Designing an antibody Fv against Biomphalaria profilin

The target is profilin from Biomphalaria: MSWAAYVTNLEGGKGRCKYAGIWGKQGGVWAESPDKSQFPISAEDVAVATRAVVNQDQNVMGTGLTIAKNKFTCLRMEPEILICQGKGDNKDHSLVIAVSTQAVIIGFNPDPDVKTAQVREGVEGVKDYLKSVGY

The starting Fv, with heavy and light chains each numbered sequentially: VH: QVQLVESGGGVVQPGRSLRLSCAASGFTISKRLMHWVRQAPGKGLEWVALIFSGGSRKYYSDSVKGRFTISRDNSKNTLYLQLKSLRPDDTAVYYCVGIDPRISLDAFSHWGQGTLVTVSS VL: DIQMTQSPSSLSASIGDRVTITCRASRHIDDILNWYQHKPGRAPKLLIYEASKLHAGVPSRFSGSGSGTDFTFTISSLQPEDFATYYCQQHDWSSSAFGGGTKVDIK

In silico complex, binder last:
């Protein structure tokens, strides 16, 4: 399986992600952006984000999330996807976390000209595709 | 053994409609990405449309967007392509295509024999 | 959308010749590049997936290489049944594109 191609698609395609990652739902990176300088996400961060979506943890809608050492406001939680925005100086940062059958797809973009909906389009599209092929 | 069998092709006038069908056997279309691909006479292969398993998402090439609709009936294990507002340059053999994720997440591993659509006055 | 530029558009070759076909993507597609054989009156047939992986039942004289934007398909020793048109193809999750095809004719 060539998971790197889906990360490349998220970086250059509709999502325009500065960081994209595909991780196993039970842990482990399958592929991620080679440049993590603006989004140094850890395995612990992914586990927290995954549990929030899988468990539909409504508490994060009030408390927010800390991912890659940055604080995010959670804007919208749906059954398989969590949509977040950076706090304070990072208010233009977009973070989208989606969970497929076997994977967690994460997209991040700090560019104020890239809207959260664009990042969501890419991340959710890859999530739906992986579900469609059994991942 | 996997079989994809297209039907519904024929000769039609510009502006008319056709519905193509693809009956699948040995291949459960509800669990597969399904595509249509066409080849105009003397031309190469052209991707036309795709539908996700479960029918959640549909995508079309720019050449057919707004005129063609892909759909499926999982109870009949059948894929459809509704062709509306047909033009002479829609003349082609239309292939039903499936992806087998056990082989590859993106390769077109299963093809039907094709059905010919001729659009002429 | 990604455009695939395939060359040559046609070639003439003799049985036993080494045949090389190239395909270039308009942007980086990693190794998500497939090769197909198409004979008149028949359905296209998958030969190679993920740039270099041989599909089951395909003879070992067929091979592929490349990643990123530049890809090569090779028939090491052309056989009579190999006269056909060959296509490269990419598929991202929302669309697909084929190269223009390469017709391999008997010399």
């Amino acid at each position: 399986m060539s998971w790197a191609a889906y990360v490349t698609n998220l970086e250059g395609g509709k999502g325009r992600c500065k960081y994209a990652g595909i991780w196993g739902k039970q842990g482990g990176v399958w592929a991620e952006s080679p440049d993590k300088s603006q989004f140094p996400i850890s395995a612990e961060d992914v586990a927290v984000a995954t549990r929030a979506v899988v468990n539909q943890d409504q508490n994060v809608m009030g408390t927010g999330l800390t991912i890659a050492k940055n604080k995010f406001t959670c804007l919208r939680m749906e059954p398989e996807i969590l949509i977040c925005q950076g706090k304070g100086d990072n208010k233009d940062h977009s973070l989208v976390i989606a969970v497929s059958t076997q994977a967690v797809i994460i997209g991040f973009n700090p560019d104020p000209d890239v809207k959260t909906a664009q990042v969501r389009e890419g991340v959710e599209g890859v999530k739906d595709y992986l579900k469609s092929v059994g991942y | 053994q996997v079989q994809l069998v297209e039907s519904g092709g024929g000769v039609v006038q510009p502006g008319r409609s056709l519905r193509l069908s693809c009956a699948a056997s040995g291949f459960t279309i509800s669990k597969r990405l399904m595509h249509w691909v066409r080849q105009a006479p003397g031309k190469g292969l052209e991707w036309v449309a795709l539908i996700f398993s479960g029918g959640s998402r549909k995508y079309y090439s720019d050449s057919v967007k707004g005129r063609f609709t892909i759909s499926r009936d999982n109870s009949k294990n059948t894929l459809y392509l509704q062709l509306k507002s047909l033009r002479p340059d829609d003349t082609a053999v239309y292939y039903c295509v499936g992806i087998d994720p056990r082989i590859s997440l993106d390769a077109f591993s299963h093809w039907g024999q094709g059905t010919l659509v001729t659009v002429s006055s | 959308d990604i455009q695939m530029t395939q060359s040559p558009s046609s070639l003439s070759a003799s049985i036993g010749d080494r045949v090389t076909i190239t395909c270039r993507a308009s942007r980086h597609i990693d190794d998500i590049l497939n090769w197909y054989q198409h004979k008149p009156g028949r359905a296209p047939k998958l030969l190679i997936y993920e740039a270099s992986k041989l599909h089951a039942g395909v003879p070992s004289r067929f091979s592929g290489s490349g990643s990123g934007t530049d890809f090569t398909f090779t028939i090491s020793s052309l056989q009579p049944e190999d006269f056909a048109t060959y296509y490269c193809q990419q598929h991202d999750w929302s669309s697909s594109a084929f190269g223009g095809g390469t017709k391999v004719d008997i010399k």

All structures and binding outcomes here are computed, reflecting predicted interface quality rather than experiment.

1. The first variant combines heavy Phe52Arg, Ser53Met and Leu105Ile with light Trp93Asn, and ranks far worse than the starting design. It cannot be placed reliably on the target, so its contacts are unknown. Heavy Phe52 and light Trp93 both rest against target Tyr129 in the starting design, and replacing these rings with polar groups plausibly removes important packing.

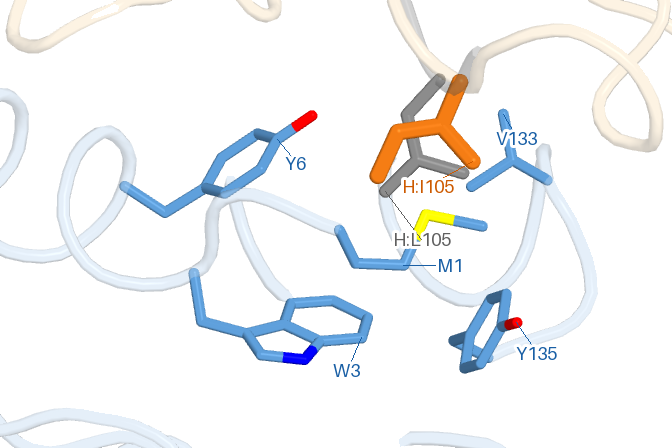
Heavy Leu105Ile, overlaid on the earlier pose near target Trp3 and Tyr135, with the old side chain gray, the new one orange and target residues blue. These views use one predicted model apiece and draw its polar contacts as dashes; only those that persist from model to model count as bonds in the text.

2. With heavy Arg57Tyr and light Glu50Asp, predicted affinity falls steeply, and the starting design remains the incumbent, the best so far. No dependable binding geometry emerges. Tyrosine cannot reproduce the salt bridge from heavy Arg57 to target Asp128, a possible cause, although the light mutation may contribute too.

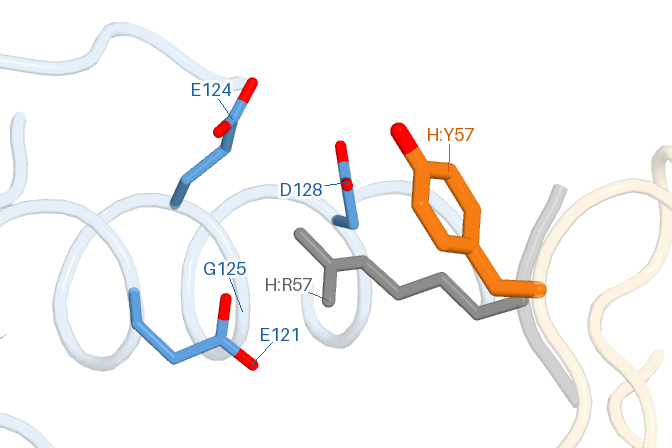
Heavy Arg57Tyr, overlaid on the earlier pose near target Glu121, Glu124 and Asp128.

3. Heavy Leu33Ala and Leu105Ile together are predicted to boost binding, and this variant becomes the incumbent. Heavy Ile105 keeps leucine's contacts with target Met1, Trp3, Tyr6, Val133 and Tyr135, and adds packing against Tyr129. The smaller heavy Ala33 only grazes the target, while heavy Ile99 now reaches target Val133 and light Trp93 reaches target Tyr6. The pair may let the hydrophobic surfaces settle closer together.

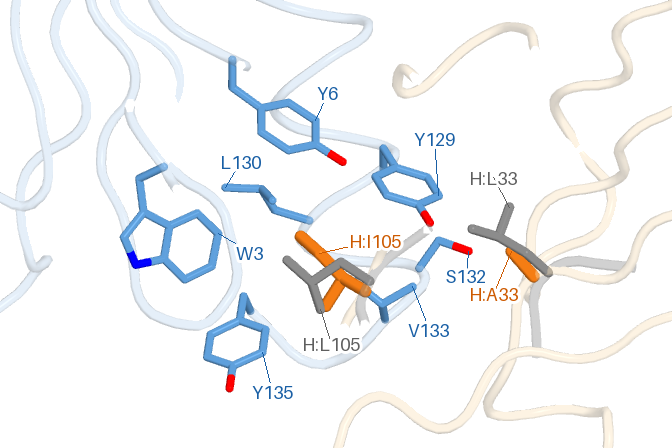
Heavy Leu105Ile and Leu33Ala beside target Trp3, Tyr129, Ser132 and Val133.

4. Heavy Arg32Thr, Ser53Asn and Ile105Ser, with light Asp30Val, rank worse than the incumbent. Heavy Ser105 hydrogen-bonds to target Tyr6 but gives up packing against the aromatic residues there, and light Val30 loses the hydrogen bond to target Thr8. A new backbone bond between heavy Thr32 and target Ser132 apparently cannot compensate.

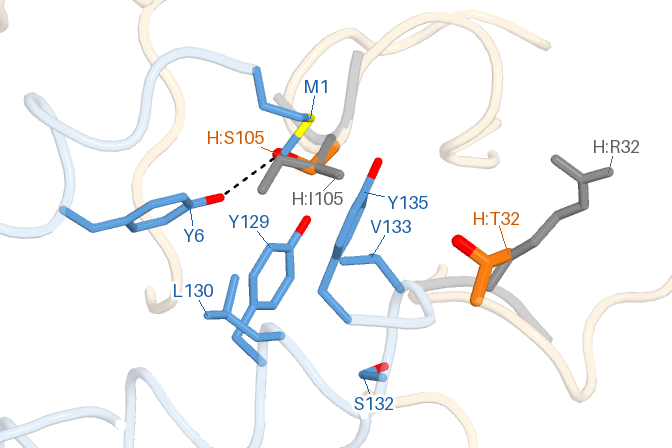
Heavy Ile105Ser and Arg32Thr near target Tyr6, Ser132 and Val133.

5. Predicted affinity rises with heavy Phe52Leu and Asp100Asn plus light Asp30His, and all three are carried forward. Heavy Leu52 and light His30 keep their predecessors' contacts, and heavy Asn100 has no stable ones. The benefit may be indirect: heavy Ala33 gains a backbone hydrogen bond with target Ser132, and heavy Arg57 a salt bridge with target Glu124, though some other contacts disappear.

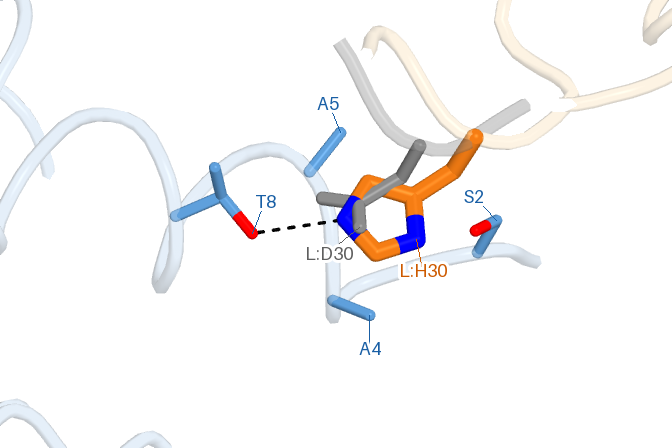
Light Asp30His beside target Ala4, Ala5 and Thr8.

6. Heavy Leu50Asp, Ser53Pro and Ile105Asp, together with light Arg27Lys, are predicted to diminish binding greatly. The modelled complex is too uncertain to read. Aspartate at heavy 105 would push a charge into a hydrophobic patch, and proline at heavy 53 lacks both serine's hydroxyl and its backbone NH. Either could be costly.

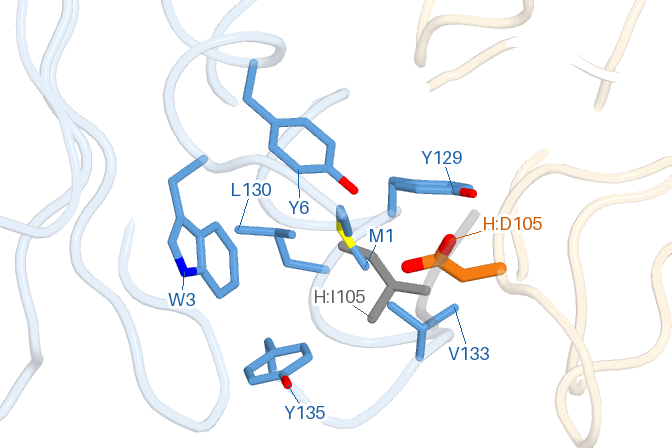
Heavy Ile105Asp among target Met1, Trp3, Tyr6 and Tyr135.

7. Heavy Thr28Leu with light Asp31Asn and Ser94Asp ranks about the same, so the incumbent stays. Light Asn31 preserves the hydrogen bond to target Ser2, and heavy Leu28 makes no lasting contact. Light Asp94 turns a hydrogen bond with target Lys14 into a salt bridge, but light Arg27 now lies near that lysine, and their repulsion may offset the gain.

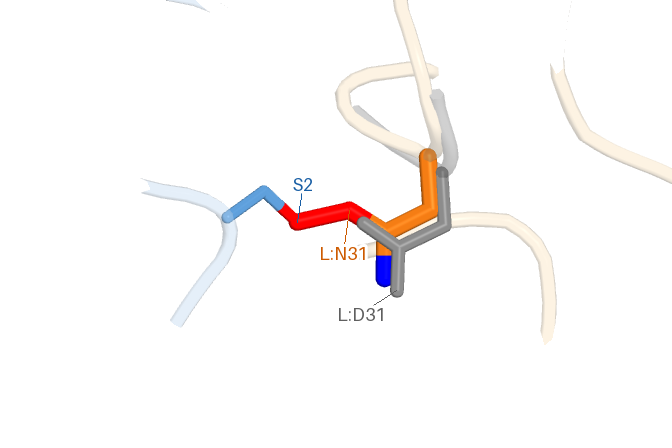
Light Asp31Asn next to target Ser2.

8. The variant carrying heavy Pro101Arg and Ile105Met and light Asp31Tyr ranks far worse. Heavy Met105 touches the same residues as isoleucine, and heavy Arg101 even adds a hydrogen bond to the backbone of target Gly134. However, hydrogen bonds vanish from light 31 to target Ser2 and from heavy Asp106 to target Tyr6. These losses may matter, but hardly explain so large a drop.

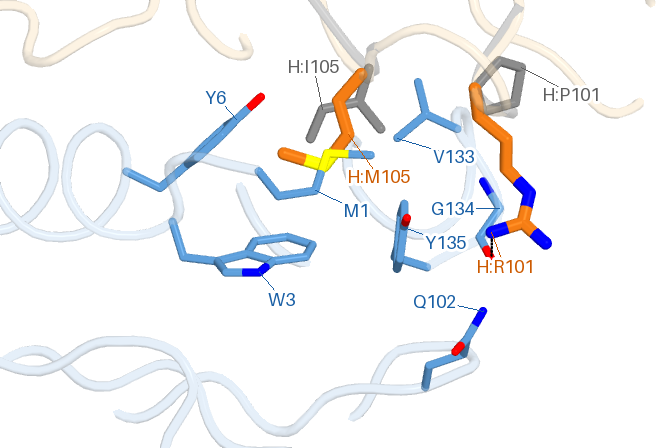
Heavy Ile105Met and Pro101Arg near target Tyr6, Val133 and Gly134.

9. Combining heavy Ala33Gly, Leu52Val and Arg57Lys with light Ile32Tyr makes predicted affinity fall sharply. Heavy Lys57 retains the salt bridges, and light Tyr32 adds contacts. The shorter heavy Val52, however, no longer reaches target Asp128 or Tyr129, and heavy 33 and 53 lose their hydrogen bonds to target Ser132. A loosened hold on this helix is the likely cause.

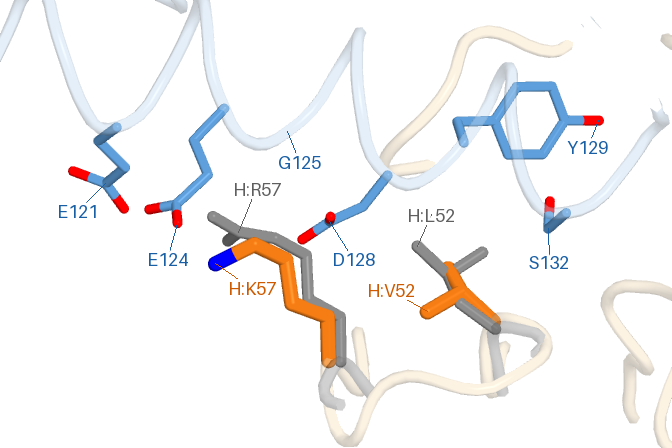
Heavy Arg57Lys and Leu52Val facing target Glu124, Asp128, Tyr129 and Ser132.

10. Heavy Ser53Ala with light His91Tyr, Trp93Tyr and Ser95Leu is predicted to diminish binding. Light Tyr91 engages target Tyr129 as histidine does, but light Tyr93 covers less than tryptophan, releasing target Asn9, Leu10 and Lys14. Heavy Ala53 and light Leu95 forfeit hydrogen bonds to target Ser132 and Lys14, respectively, so the cost may be shared.

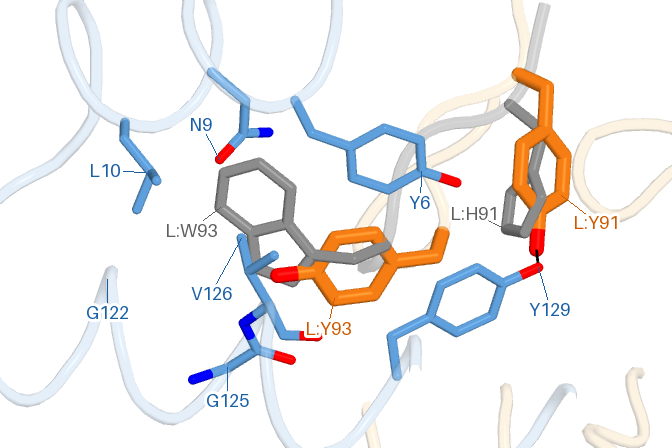
Light Trp93Tyr and His91Tyr near target Asn9, Leu10, Val126 and Tyr129.

11. Next come heavy Ala33Leu and Leu52Tyr with light Asp31Asn, which rank worse. Heavy Tyr52 and light Asn31 keep the existing contacts. Heavy Leu33 gains packing but loses the backbone bond to target Ser132, while heavy Ser53 trades its bonds to that serine for a different link to its backbone. Added bulk may disturb the local geometry.

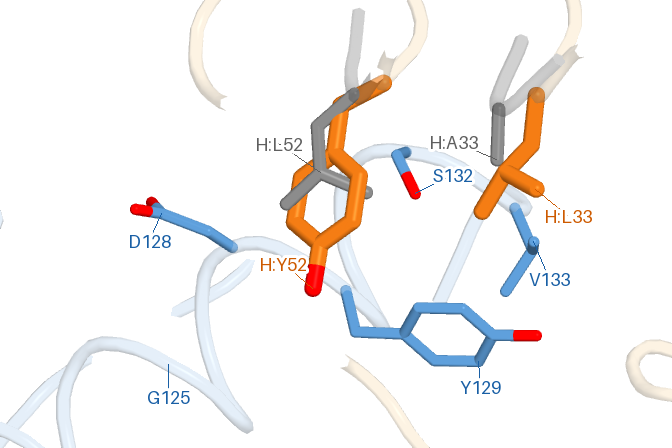
Heavy Leu52Tyr and Ala33Leu beside target Asp128, Tyr129 and Ser132.

12. With heavy Lys31Tyr, Ala33Gly and Ile105Leu, predicted affinity falls a long way. Heavy Tyr31 remains peripheral, while heavy Leu105 and Asp106 lose their interactions with target Tyr6. As in variant 9, glycine at heavy 33 coincides with lost hydrogen bonds to target Ser132, perhaps because a more flexible backbone positions them poorly.

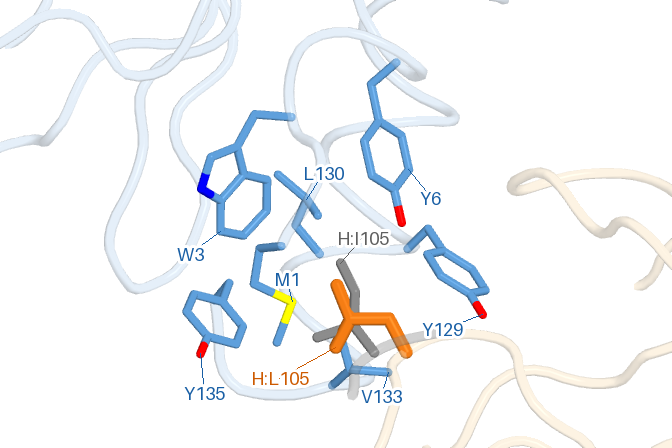
Heavy Ile105Leu among target Trp3, Tyr6, Val133 and Tyr135.

13. Heavy Arg32Ser and Ser104Tyr with light Ile32Val and Ser94Asp rank better, giving a new incumbent. Heavy Tyr104 adds packing against target Met1. Light Val32 touches target Ala5 instead of Ser2, whose backbone now hydrogen-bonds to light Glu50. Light Asp94 forms a salt bridge with target Lys14. That bridge brings no net gain in variant 7, so the other mutations probably contribute. The hydrogen bonds from heavy Ala33 and light His91 are lost, suggesting neither is essential.

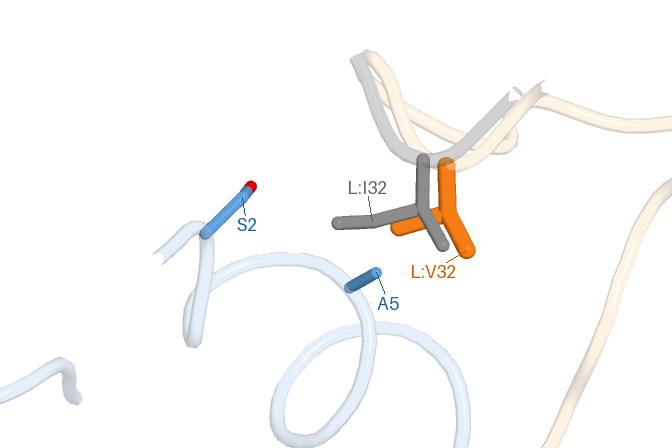
Light Ile32Val beside target Ser2 and Ala5.

14. Light Asp92Phe and Asp94Leu are predicted to diminish binding severely. Both aspartates form salt bridges with target Lys14 in the incumbent, and light Asp92 also hydrogen-bonds to target Asn9. All of this is lost. Light Phe92 gains packing against target Ala5, Tyr6 and Asn9, but nonpolar contact seems a poor substitute for complementary charge here.

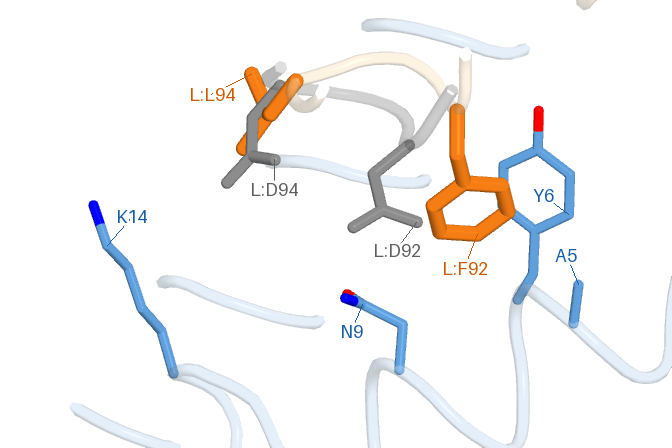
Light Asp92Phe and Asp94Leu near target Asn9 and Lys14.

15. Heavy Ser53Arg with light Glu50Asp and Asp94Gly ranks far worse than the incumbent. Heavy Arg53 reaches the backbone of target Lys131 but loses the side-chain hydrogen bond to Ser132. The shorter light Asp50 no longer bonds to target Ser2, and light Gly94 cannot pair with target Lys14. These scattered polar losses probably add up.

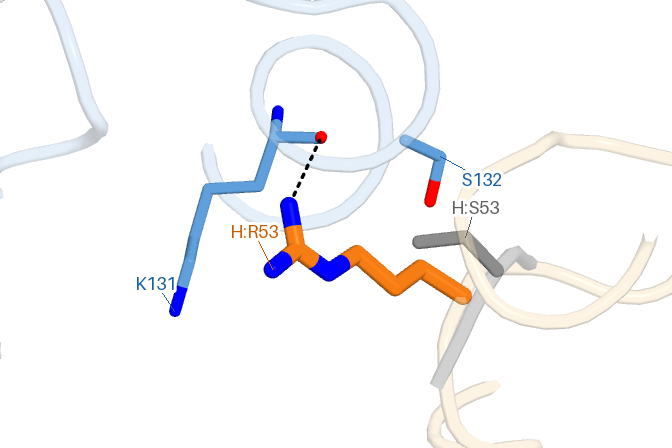
Heavy Ser53Arg next to target Lys131 and Ser132.

The best design overall is variant 13, which accumulates the mutations of variants 3, 5 and 13. It ranks far better than the start, and its interface is predicted with confidence.

Its sequence: VH: QVQLVESGGGVVQPGRSLRLSCAASGFTISKSAMHWVRQAPGKGLEWVALILSGGSRKYYSDSVKGRFTISRDNSKNTLYLQLKSLRPDDTAVYYCVGINPRIYIDAFSHWGQGTLVTVSS VL: DIQMTQSPSSLSASIGDRVTITCRASRHIHDVLNWYQHKPGRAPKLLIYEASKLHAGVPSRFSGSGSGTDFTFTISSLQPEDFATYYCQQHDWDSSAFGGGTKVDIK

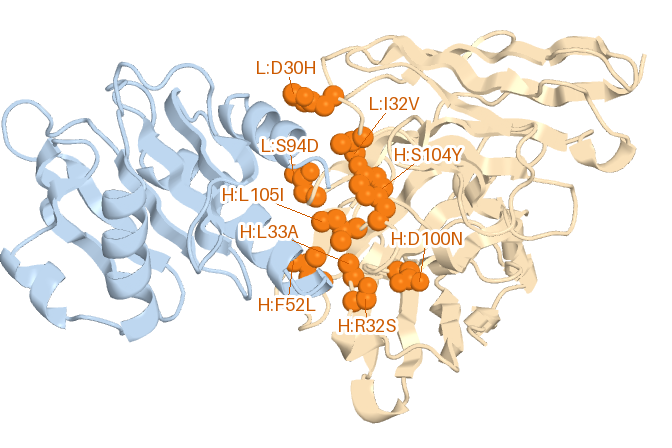
The final complex, with the target pale blue, the binder pale orange and side chains that differ from the start as orange spheres.

What does this target want from a binder? Every variant changes several residues, so preferences at single positions are inferences. The predictions favor a hydrophobic center: isoleucine at heavy 105 against target Met1, Trp3, Tyr129, Val133 and Tyr135, and a broad tryptophan at light 93 spanning the target's first and last helices. Beside them, leucine at heavy 52 reaches target Tyr129, alanine suits heavy 33, and tyrosine at heavy 104 covers target Met1.

Around that center, the predictions favor matched polar groups. Heavy 57 offers a positive charge to target Glu121, Glu124 and Asp128, while aspartates at light 92 and 94 face target Lys14. A small hydroxyl at heavy 53 bonds to target Ser132, and light Asp31 and Glu50 hold target Ser2. The changes to avoid are those recurring in lower-ranked variants: polar residues at heavy 105, smaller side chains at light 93, glycine at heavy 33, replacement of heavy Ser53, shortening of light Glu50, and removal of the acids beside target Lys14.